# Tuning a minibinder against a thioesterase domain protein

The surface this binder covers is a largely hydrophobic helix, flanked by the target's N-terminal strand and by a loop leading into another strand. The target is a thioesterase domain-containing protein from Candidatus Marsarchaeota group 1.

Target sequence: MGFKLEKFGEGEVELSFSFSERIARRGGIVHGGVVMYSLDSAAGLAVMSLNEGVDQLTIELKVNFLEPLKHSPFKAKGRVLRMGSATAVAEGEVIDAKGTLCAKALGTWFLVKKGLQTPSSSFNK

Starting 66-residue minibinder: MEAMTIKEALEVFRKKLKKDRKEKKKGGPGPSPRDLMVFRRLIDIALIMNPDEDAYDDLELYDELQ

Predicted complex (target, then binder):
């Protein structure tokens, strides 16, 4: 069971996903790694929606896990807080179907401008 | 915008990027860097989180448009 794109643009993104055994850990709760990926994806896409450069790189993503993801479906929301000249700051959150805040994130992205782009296919390929 | 699966979002971007490539041959601005970044992230999401989707053709398209 994969992600759906619910909202995209103007520094805001919403992704939704449902519980499945593929993303669960022992005990039947969503793996923390999946929660982190949903936050990185939602906040990263939110930055991309305002990024006027050619690429971006995640520098930092701090995640606090507040509650287990109990009530599917889940929504990962990303929102840009600041677009600077070299970096962007965005927050993320994961909310369950009952509106419980399950995780909160704050992250920073480096913004790559035209002429400073690193080729994405030149590493490990 | 309406909710869409990652597969549907890839189709929207694929269609736009191919159109932009075609219009570039006629003097248009071509695919935007922003659309390329978003397309690439959607490809990654499909490859990592939606294992029943084949996004390798879209990865080849992305590489062609760089």
């Amino acid at each position: 069971m994969g992600f759906k794109l619910e909202k995209f643009g103007e520094g805001e993104v919403e992704l939704s996903f449902s519980f499945s055994e593929r993303i669960a850990r022992r005990g039947g709760i969503v793996h923390g790694g999946v929660v982190m990926y949903s936050l990185d994806s939602a906040a990263g896409l939110a930055v991309m929606s305002l990024n006027e450069g050619v690429d971006q790189l995640t520098i930092e993503l701090k995640v606090n896990f507040l509650e287990p993801l109990k009530h599917s479906p889940f929504k990962a929301k990303g929102r840009v807080l600041r677009m600077g000249s070299a970096t962007a700051v965005a927050e993320g959150e994961v909310i369950d179907a009952k509106g419980t805040l399950c995780a909160k994130a704050l992250g920073t992205w480096f913004l790559v401008k035209k002429g400073l782009q690193t080729p994405s296919s030149s590493f490990n390929k | 915008m309406e909710a869409m699966t990652i597969k549907e979002a890839l189709e929207v971007f694929r269609k736009k990027l191919k159109k932009d490539r075609k219009e570039k041959k006629k003097g248009g601005p071509g695919p935007s860097p922003r659309d390329l970044m978003v397309f690439r992230r959607l490809i990654d999401i499909a490859l990592i989180m939606n294992p029943d989707e084949d996004a390798y053709d879209d990865l080849e398209l992305y590489d062609e448009l760089q």

The binder's N-terminal loop runs alongside target residues Phe3 to Phe8, while its second helix stretches from target Val54, past Met48 and Tyr37, to Arg22. All structures and outcomes here come from comparing computed models, and none is measured. Each round changes the baseline, the best design so far.

## Round 1: M4I/I45M

Is the M4I/I45M variant a poorer binder than the baseline?

Result: No, it is predicted to bind better, and it becomes the baseline.

In the binder's loop, Ile4 keeps the backbone hydrogen bond to target Leu5. On helix 2, Met45 retains isoleucine's contacts with target Phe3, Tyr37 and Ser41 and also reaches Leu15. Binder Asn50 gains a hydrogen bond to target Arg22. Neither change can be credited alone.

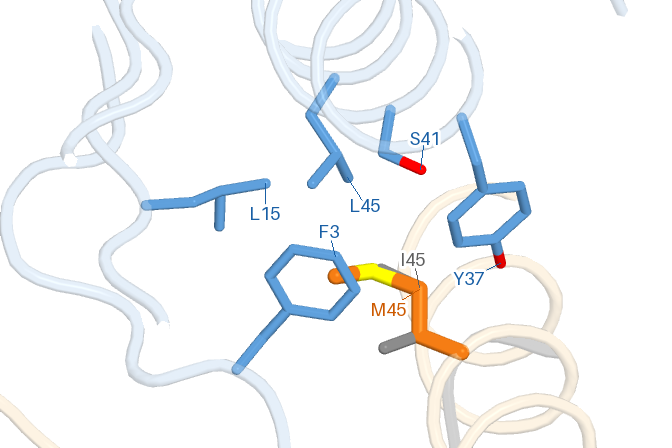
I45M, with the old side chain gray, the new one orange, and target Phe3, Leu15, Tyr37 and Ser41 blue. Dashes in these pictures mark polar contacts in a single prediction; the text follows the consensus of the predictions, so the two can differ.

## Round 2: M45Q

What does M45Q mean for target engagement?

Result: Much weaker predicted engagement, so Met45 stays.

Glutamine hydrogen bonds to target Ser41 but gives up the packing against Phe3, Leu15 and Tyr37. A polar amide seems a poor trade among these mostly hydrophobic neighbors.

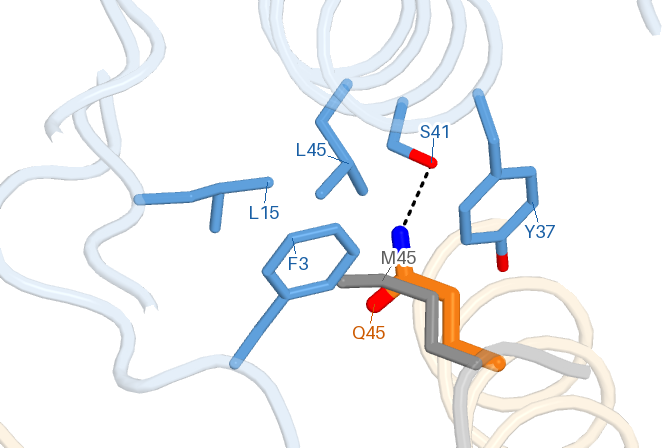
M45Q among target Phe3, Leu15, Tyr37 and Ser41.

## Round 3: M37S/I48L

Does M37S/I48L compromise binding?

Result: Yes, predicted binding suffers badly, and both changes are dropped.

On helix 2, binder Met37 spans target Met48, Asn51, Val54 and Asp55, whereas serine reaches only Met48. Binder Leu48 still touches target Tyr37, so the shortened residue 37 is the likelier cause.

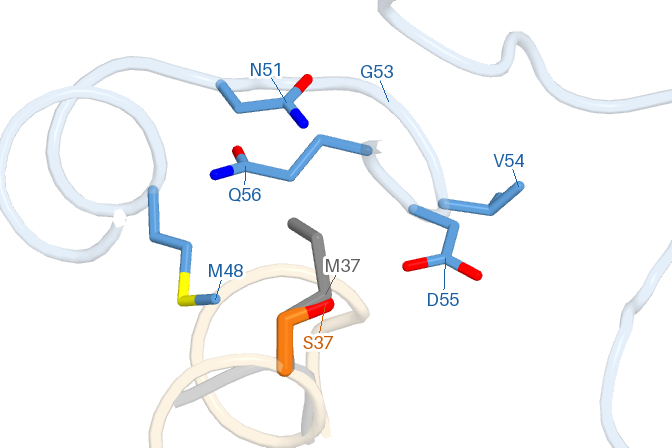
M37S near target Met48, Asn51, Val54 and Asp55.

## Round 4: I48M/N50R

How does I48M/N50R change binding?

Result: It sharply erodes modelled binding, and the baseline stands.

At the end of helix 2, binder Met48 keeps the contact with target Tyr37, and both new residues bond to target Arg22 through their backbones. Binder Asn50's hydrogen bond to the backbone of target Met1 is lost. Placing another positive charge near target Arg22 may be unfavorable, though the two changes are not separated.

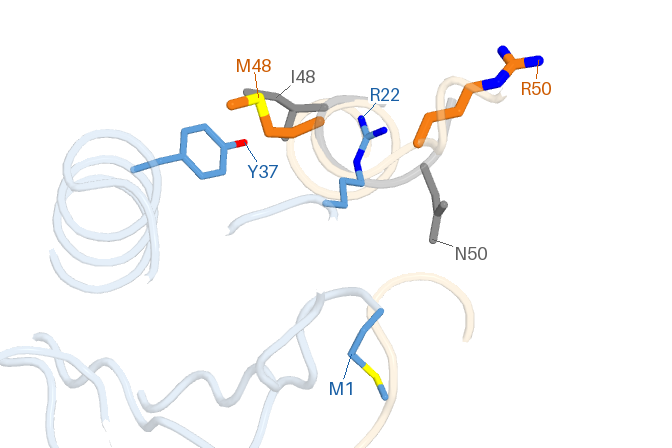
I48M/N50R beside target Met1, Arg22 and Tyr37.

## Round 5: R41L

Would R41L count as an affinity-maturing change?

Result: No, computed affinity falls, so Arg41 stays.

Midway along helix 2, leucine rests against target Leu45 and Met48, as arginine does. The contacts do not explain the drop, although leucine offers nothing polar to nearby target Asp40 and Ser41.

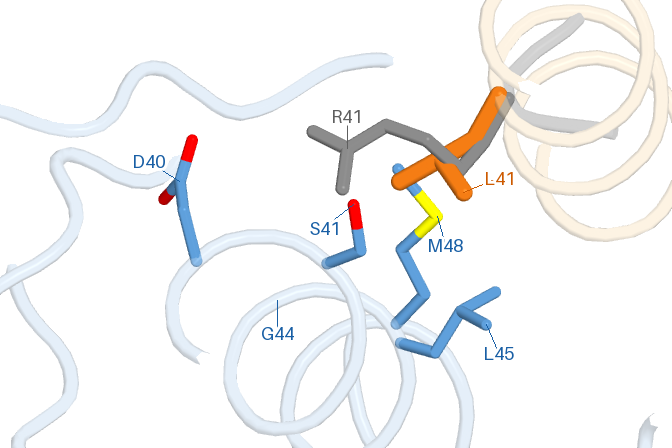
R41L with target Asp40, Ser41, Leu45 and Met48.

## Round 6: P33I

Does P33I make a poorer binder than the baseline?

Result: Yes, it is predicted to be poorer, and Pro33 remains.

Both side chains touch target Val54, while the distant bond from binder Asn50 to target Arg22 disappears. Proline often suits the beginning of a helix, so its value may lie in shaping the backbone.

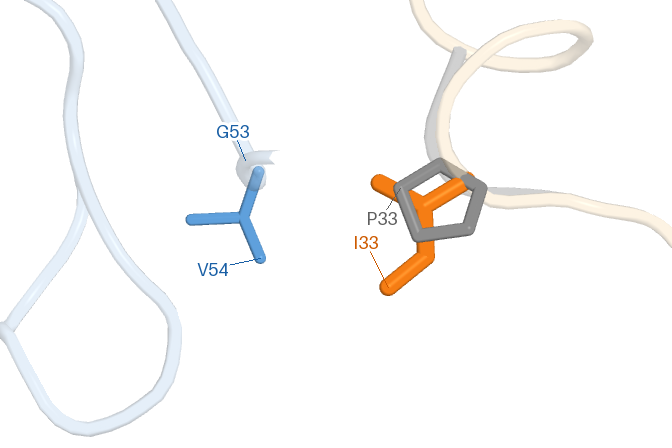
P33I next to target Gly53 and Val54.

## Round 7: M37V

What is the consequence of M37V for engagement?

Result: Far weaker engagement is expected, so Met37 is kept.

With valine, the binder can no longer be placed reliably on the target. Like serine, valine is probably too short to bridge target Met48 and Val54, and its branched shape is less comfortable in a helix than methionine's.

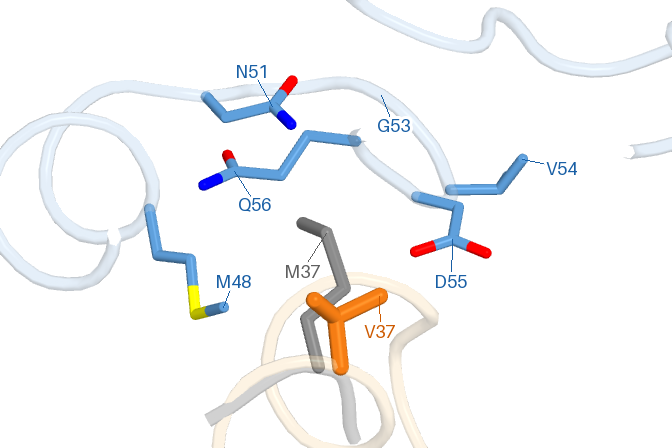
M37V with target Met48, Asn51, Val54 and Asp55.

## Round 8: I4L/R41E

Is binding compromised by I4L/R41E?

Result: Yes, modelled binding weakens, and the pair is set aside.

Binder Leu4 preserves the backbone bond to target Leu5. Glu41 still lies against target Leu45 and Met48 and adds a hydrogen bond to Ser41. However, binder Met45 loses contact with target Ser41, and binder Asn50 loses its bond to target Arg22. Either change could be responsible.

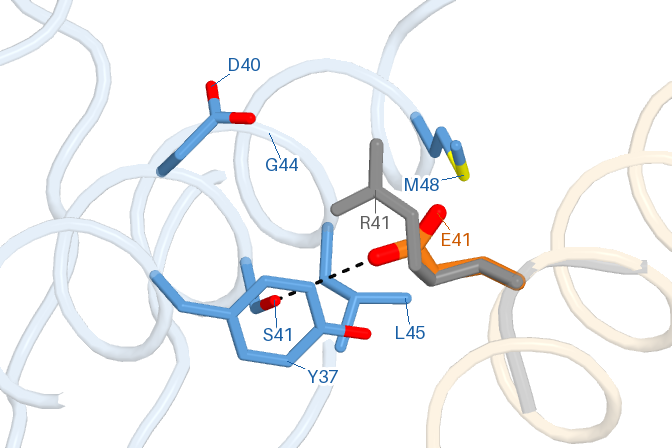
R41E among target Asp40, Ser41, Leu45 and Met48.

## Round 9: P51G

What does P51G do to binding?

Result: It boosts predicted binding and joins the baseline.

In the loop after helix 2, proline makes no consistent target contact, and glycine only grazes target Arg22. The gains lie elsewhere: binder Met45 meets target Leu45, binder Met49 meets target Val34, and the backbone of binder Ile48 bonds to target Arg22. Glycine's flexibility may let the helix end settle, outweighing the hydrogen bonds lost from binder Ile6 and Asn50.

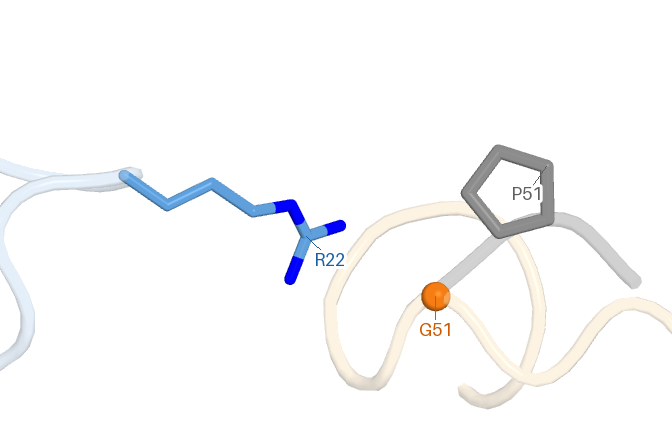
P51G near target Arg22.

## Round 10: E2D/T5I

Does E2D/T5I mature affinity?

Result: No, expected affinity drops steeply, and neither change is kept.

In the baseline's N-terminal loop, Glu2 brushes target Leu5 and Thr5 rests on target Lys4. The variant has no dependable bound arrangement. These changes may unsettle the pairing with the target's strand, but there are no contacts to show how.

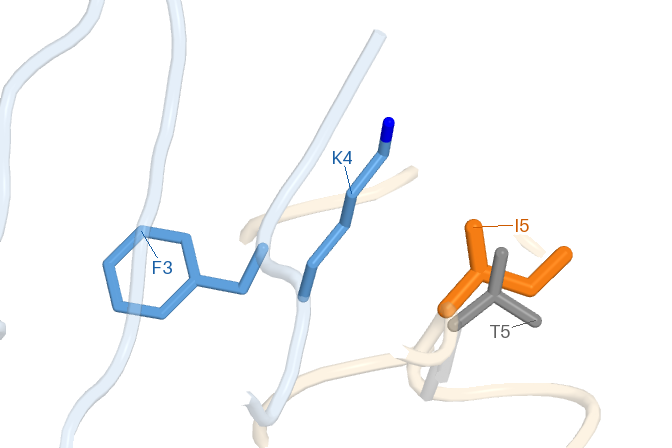
T5I beside target Phe3 and Lys4.

## Round 11: P33L/R34Y

Is P33L/R34Y a poorer binder than the baseline?

Result: Yes, a far poorer one in the prediction, so the baseline holds.

Binder Pro33 touches target Val54, while binder Arg34 lies against target Ser49 and bonds to the backbone of target Asn51. Replacing both leaves the binder's placement uncertain, suggesting that one or both help anchor this end of helix 2.

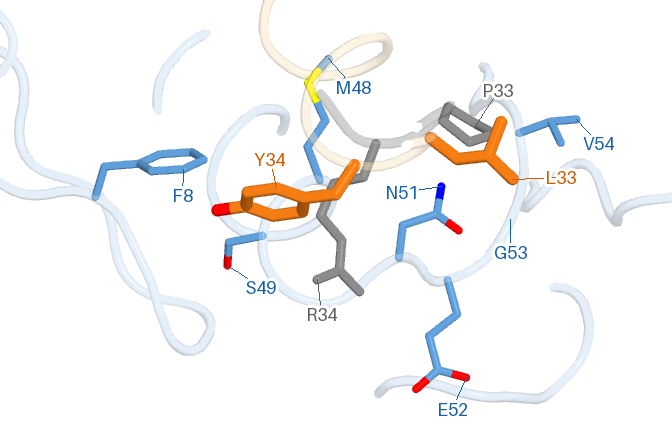
P33L/R34Y with target Met48, Ser49, Asn51 and Val54.

## Round 12: R41E/N50D

How does R41E/N50D affect target engagement?

Result: Engagement is predicted to strengthen, and both changes carry forward.

Binder Glu41 keeps the packing against target Leu45 and Met48, but loses arginine's salt bridge to Asp40 and its contacts with Tyr37 and Ser41. Binder Asp50 bonds to the backbone of target Gly2, where asparagine bonded to that of Phe3.

These contacts do not readily explain the gain. Since R41E fared worse alongside I4L, the difference may come from Asp50, from keeping Ile4, or from the Gly51 background.

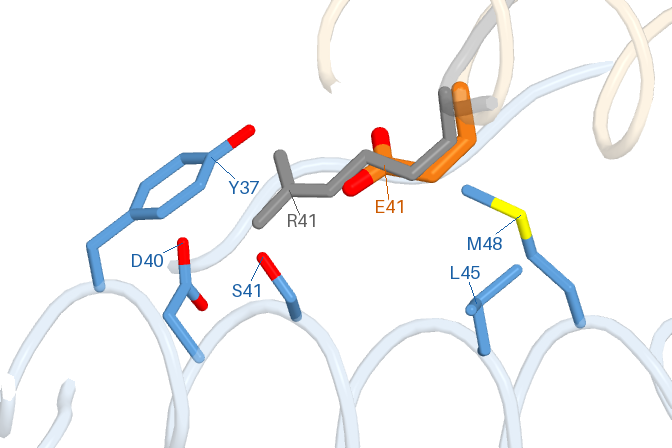
R41E with target Tyr37, Asp40, Ser41, Leu45 and Met48.

## Round 13: A3Y/M49V

Does A3Y/M49V compromise binding?

Result: Yes, computed binding is heavily compromised, and both are discarded.

In the binder's loop, Tyr3 adds target Lys4 to alanine's contact with Glu6. On helix 2, Val49 keeps methionine's contacts with target Phe3, Tyr37 and Arg22. Binder Met45 loses target Ser41, but little here accounts for so large a drop.

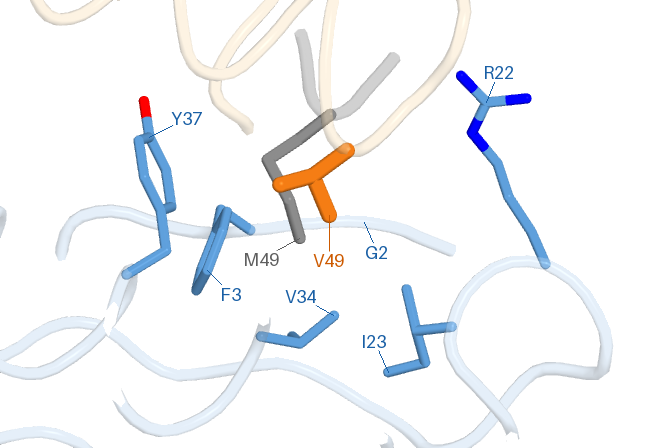
M49V among target Phe3, Arg22, Val34 and Tyr37.

## Round 14: A3L

How does A3L change binding?

Result: It greatly erodes predicted binding, so Ala3 stays.

Like tyrosine, leucine touches target Lys4 as well as Glu6. A bulky, largely nonpolar group may sit poorly between these charged strand residues, which could also contribute to the previous round's loss.

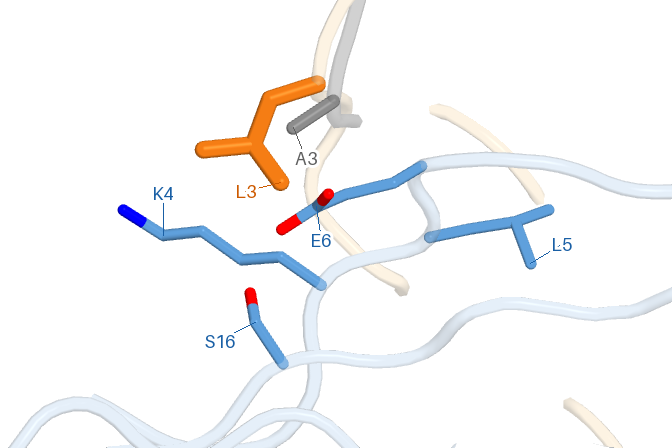
A3L beside target Lys4, Leu5 and Glu6.

## Round 15: M45I

Would M45I be considered affinity-maturing?

Result: Yes, modelled affinity rises, and Ile45 enters the baseline.

The restored isoleucine touches target Phe3 and Ser41 but not Leu45, which binder Val38 now reaches. Binder Ile6 regains its backbone bond to target Phe3, and binder Glu41 bonds to target Ser41. The compact side chain may let its neighbors seat better. This hints that M4I drove the first round's gain, though the background has since changed.

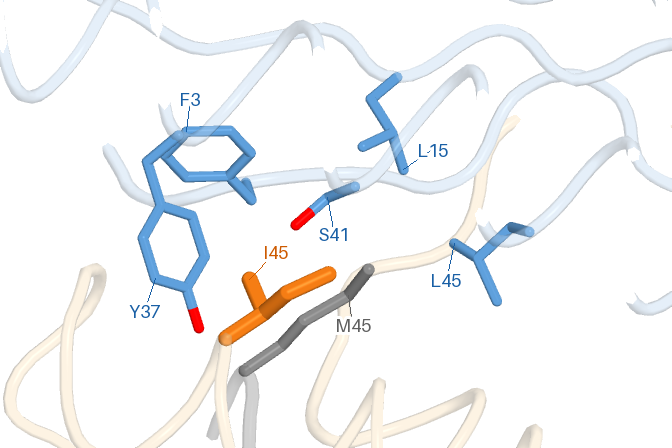
M45I among target Phe3, Tyr37, Ser41 and Leu45.

## Round 16: I45K/D63T

Is I45K/D63T a poorer binder than the baseline?

Result: Yes, it is predicted to be much poorer, and the baseline is unchanged.

Binder Lys45 touches target Phe3 and hydrogen bonds to Tyr37 and Ser41, but binder Arg34, Val38 and Glu41 each lose an interaction. Position 63, on helix 3, has no lasting target contact in either form. The likelier cause is a charge in hydrophobic surroundings, echoing the result with polar glutamine.

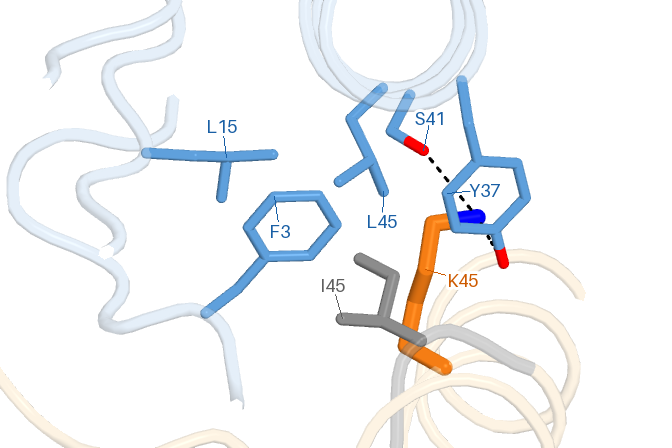
I45K with target Phe3, Tyr37 and Ser41.

## The best design: M4I/R41E/N50D/P51G

The best design comes from round 15. It has a confidently modelled interface and is predicted to bind far better than the start.

Final sequence: MEAITIKEALEVFRKKLKKDRKEKKKGGPGPSPRDLMVFRELIDIALIMDGDEDAYDDLELYDELQ

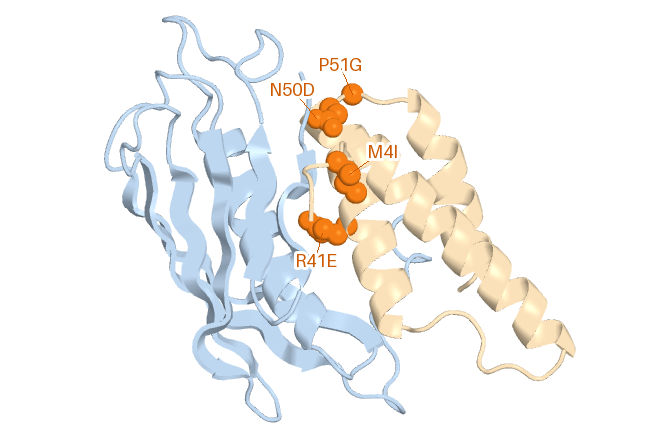
The final complex, with the target pale blue, the binder pale orange, and side chains that differ from the start as orange spheres.

## What this target wants

Along the target's strand, the predictions favor backbone pairing from binder Ile4 and Ile6 to target Leu5 and Phe3, with a small alanine at binder position 3.

On helix 2, they favor Pro33 and Arg34 at the near end, a long methionine at 37 spanning target Met48 to Asp55, and a hydrophobic residue at 45 against target Phe3, preferably isoleucine in the final background. Binder Val38, Ile48 and Met49 supply further nonpolar packing. Position 41 appears to suit a long side chain with a polar tip, with glutamate favored in company with Asp50 and a flexible Gly51.

The predictions argue against bulk at binder position 3, short side chains at 37, leucine at 41, and polar or charged groups at 45, even when these add hydrogen bonds. They also disfavor replacing Pro33 and the pairs E2D/T5I and I48M/N50R.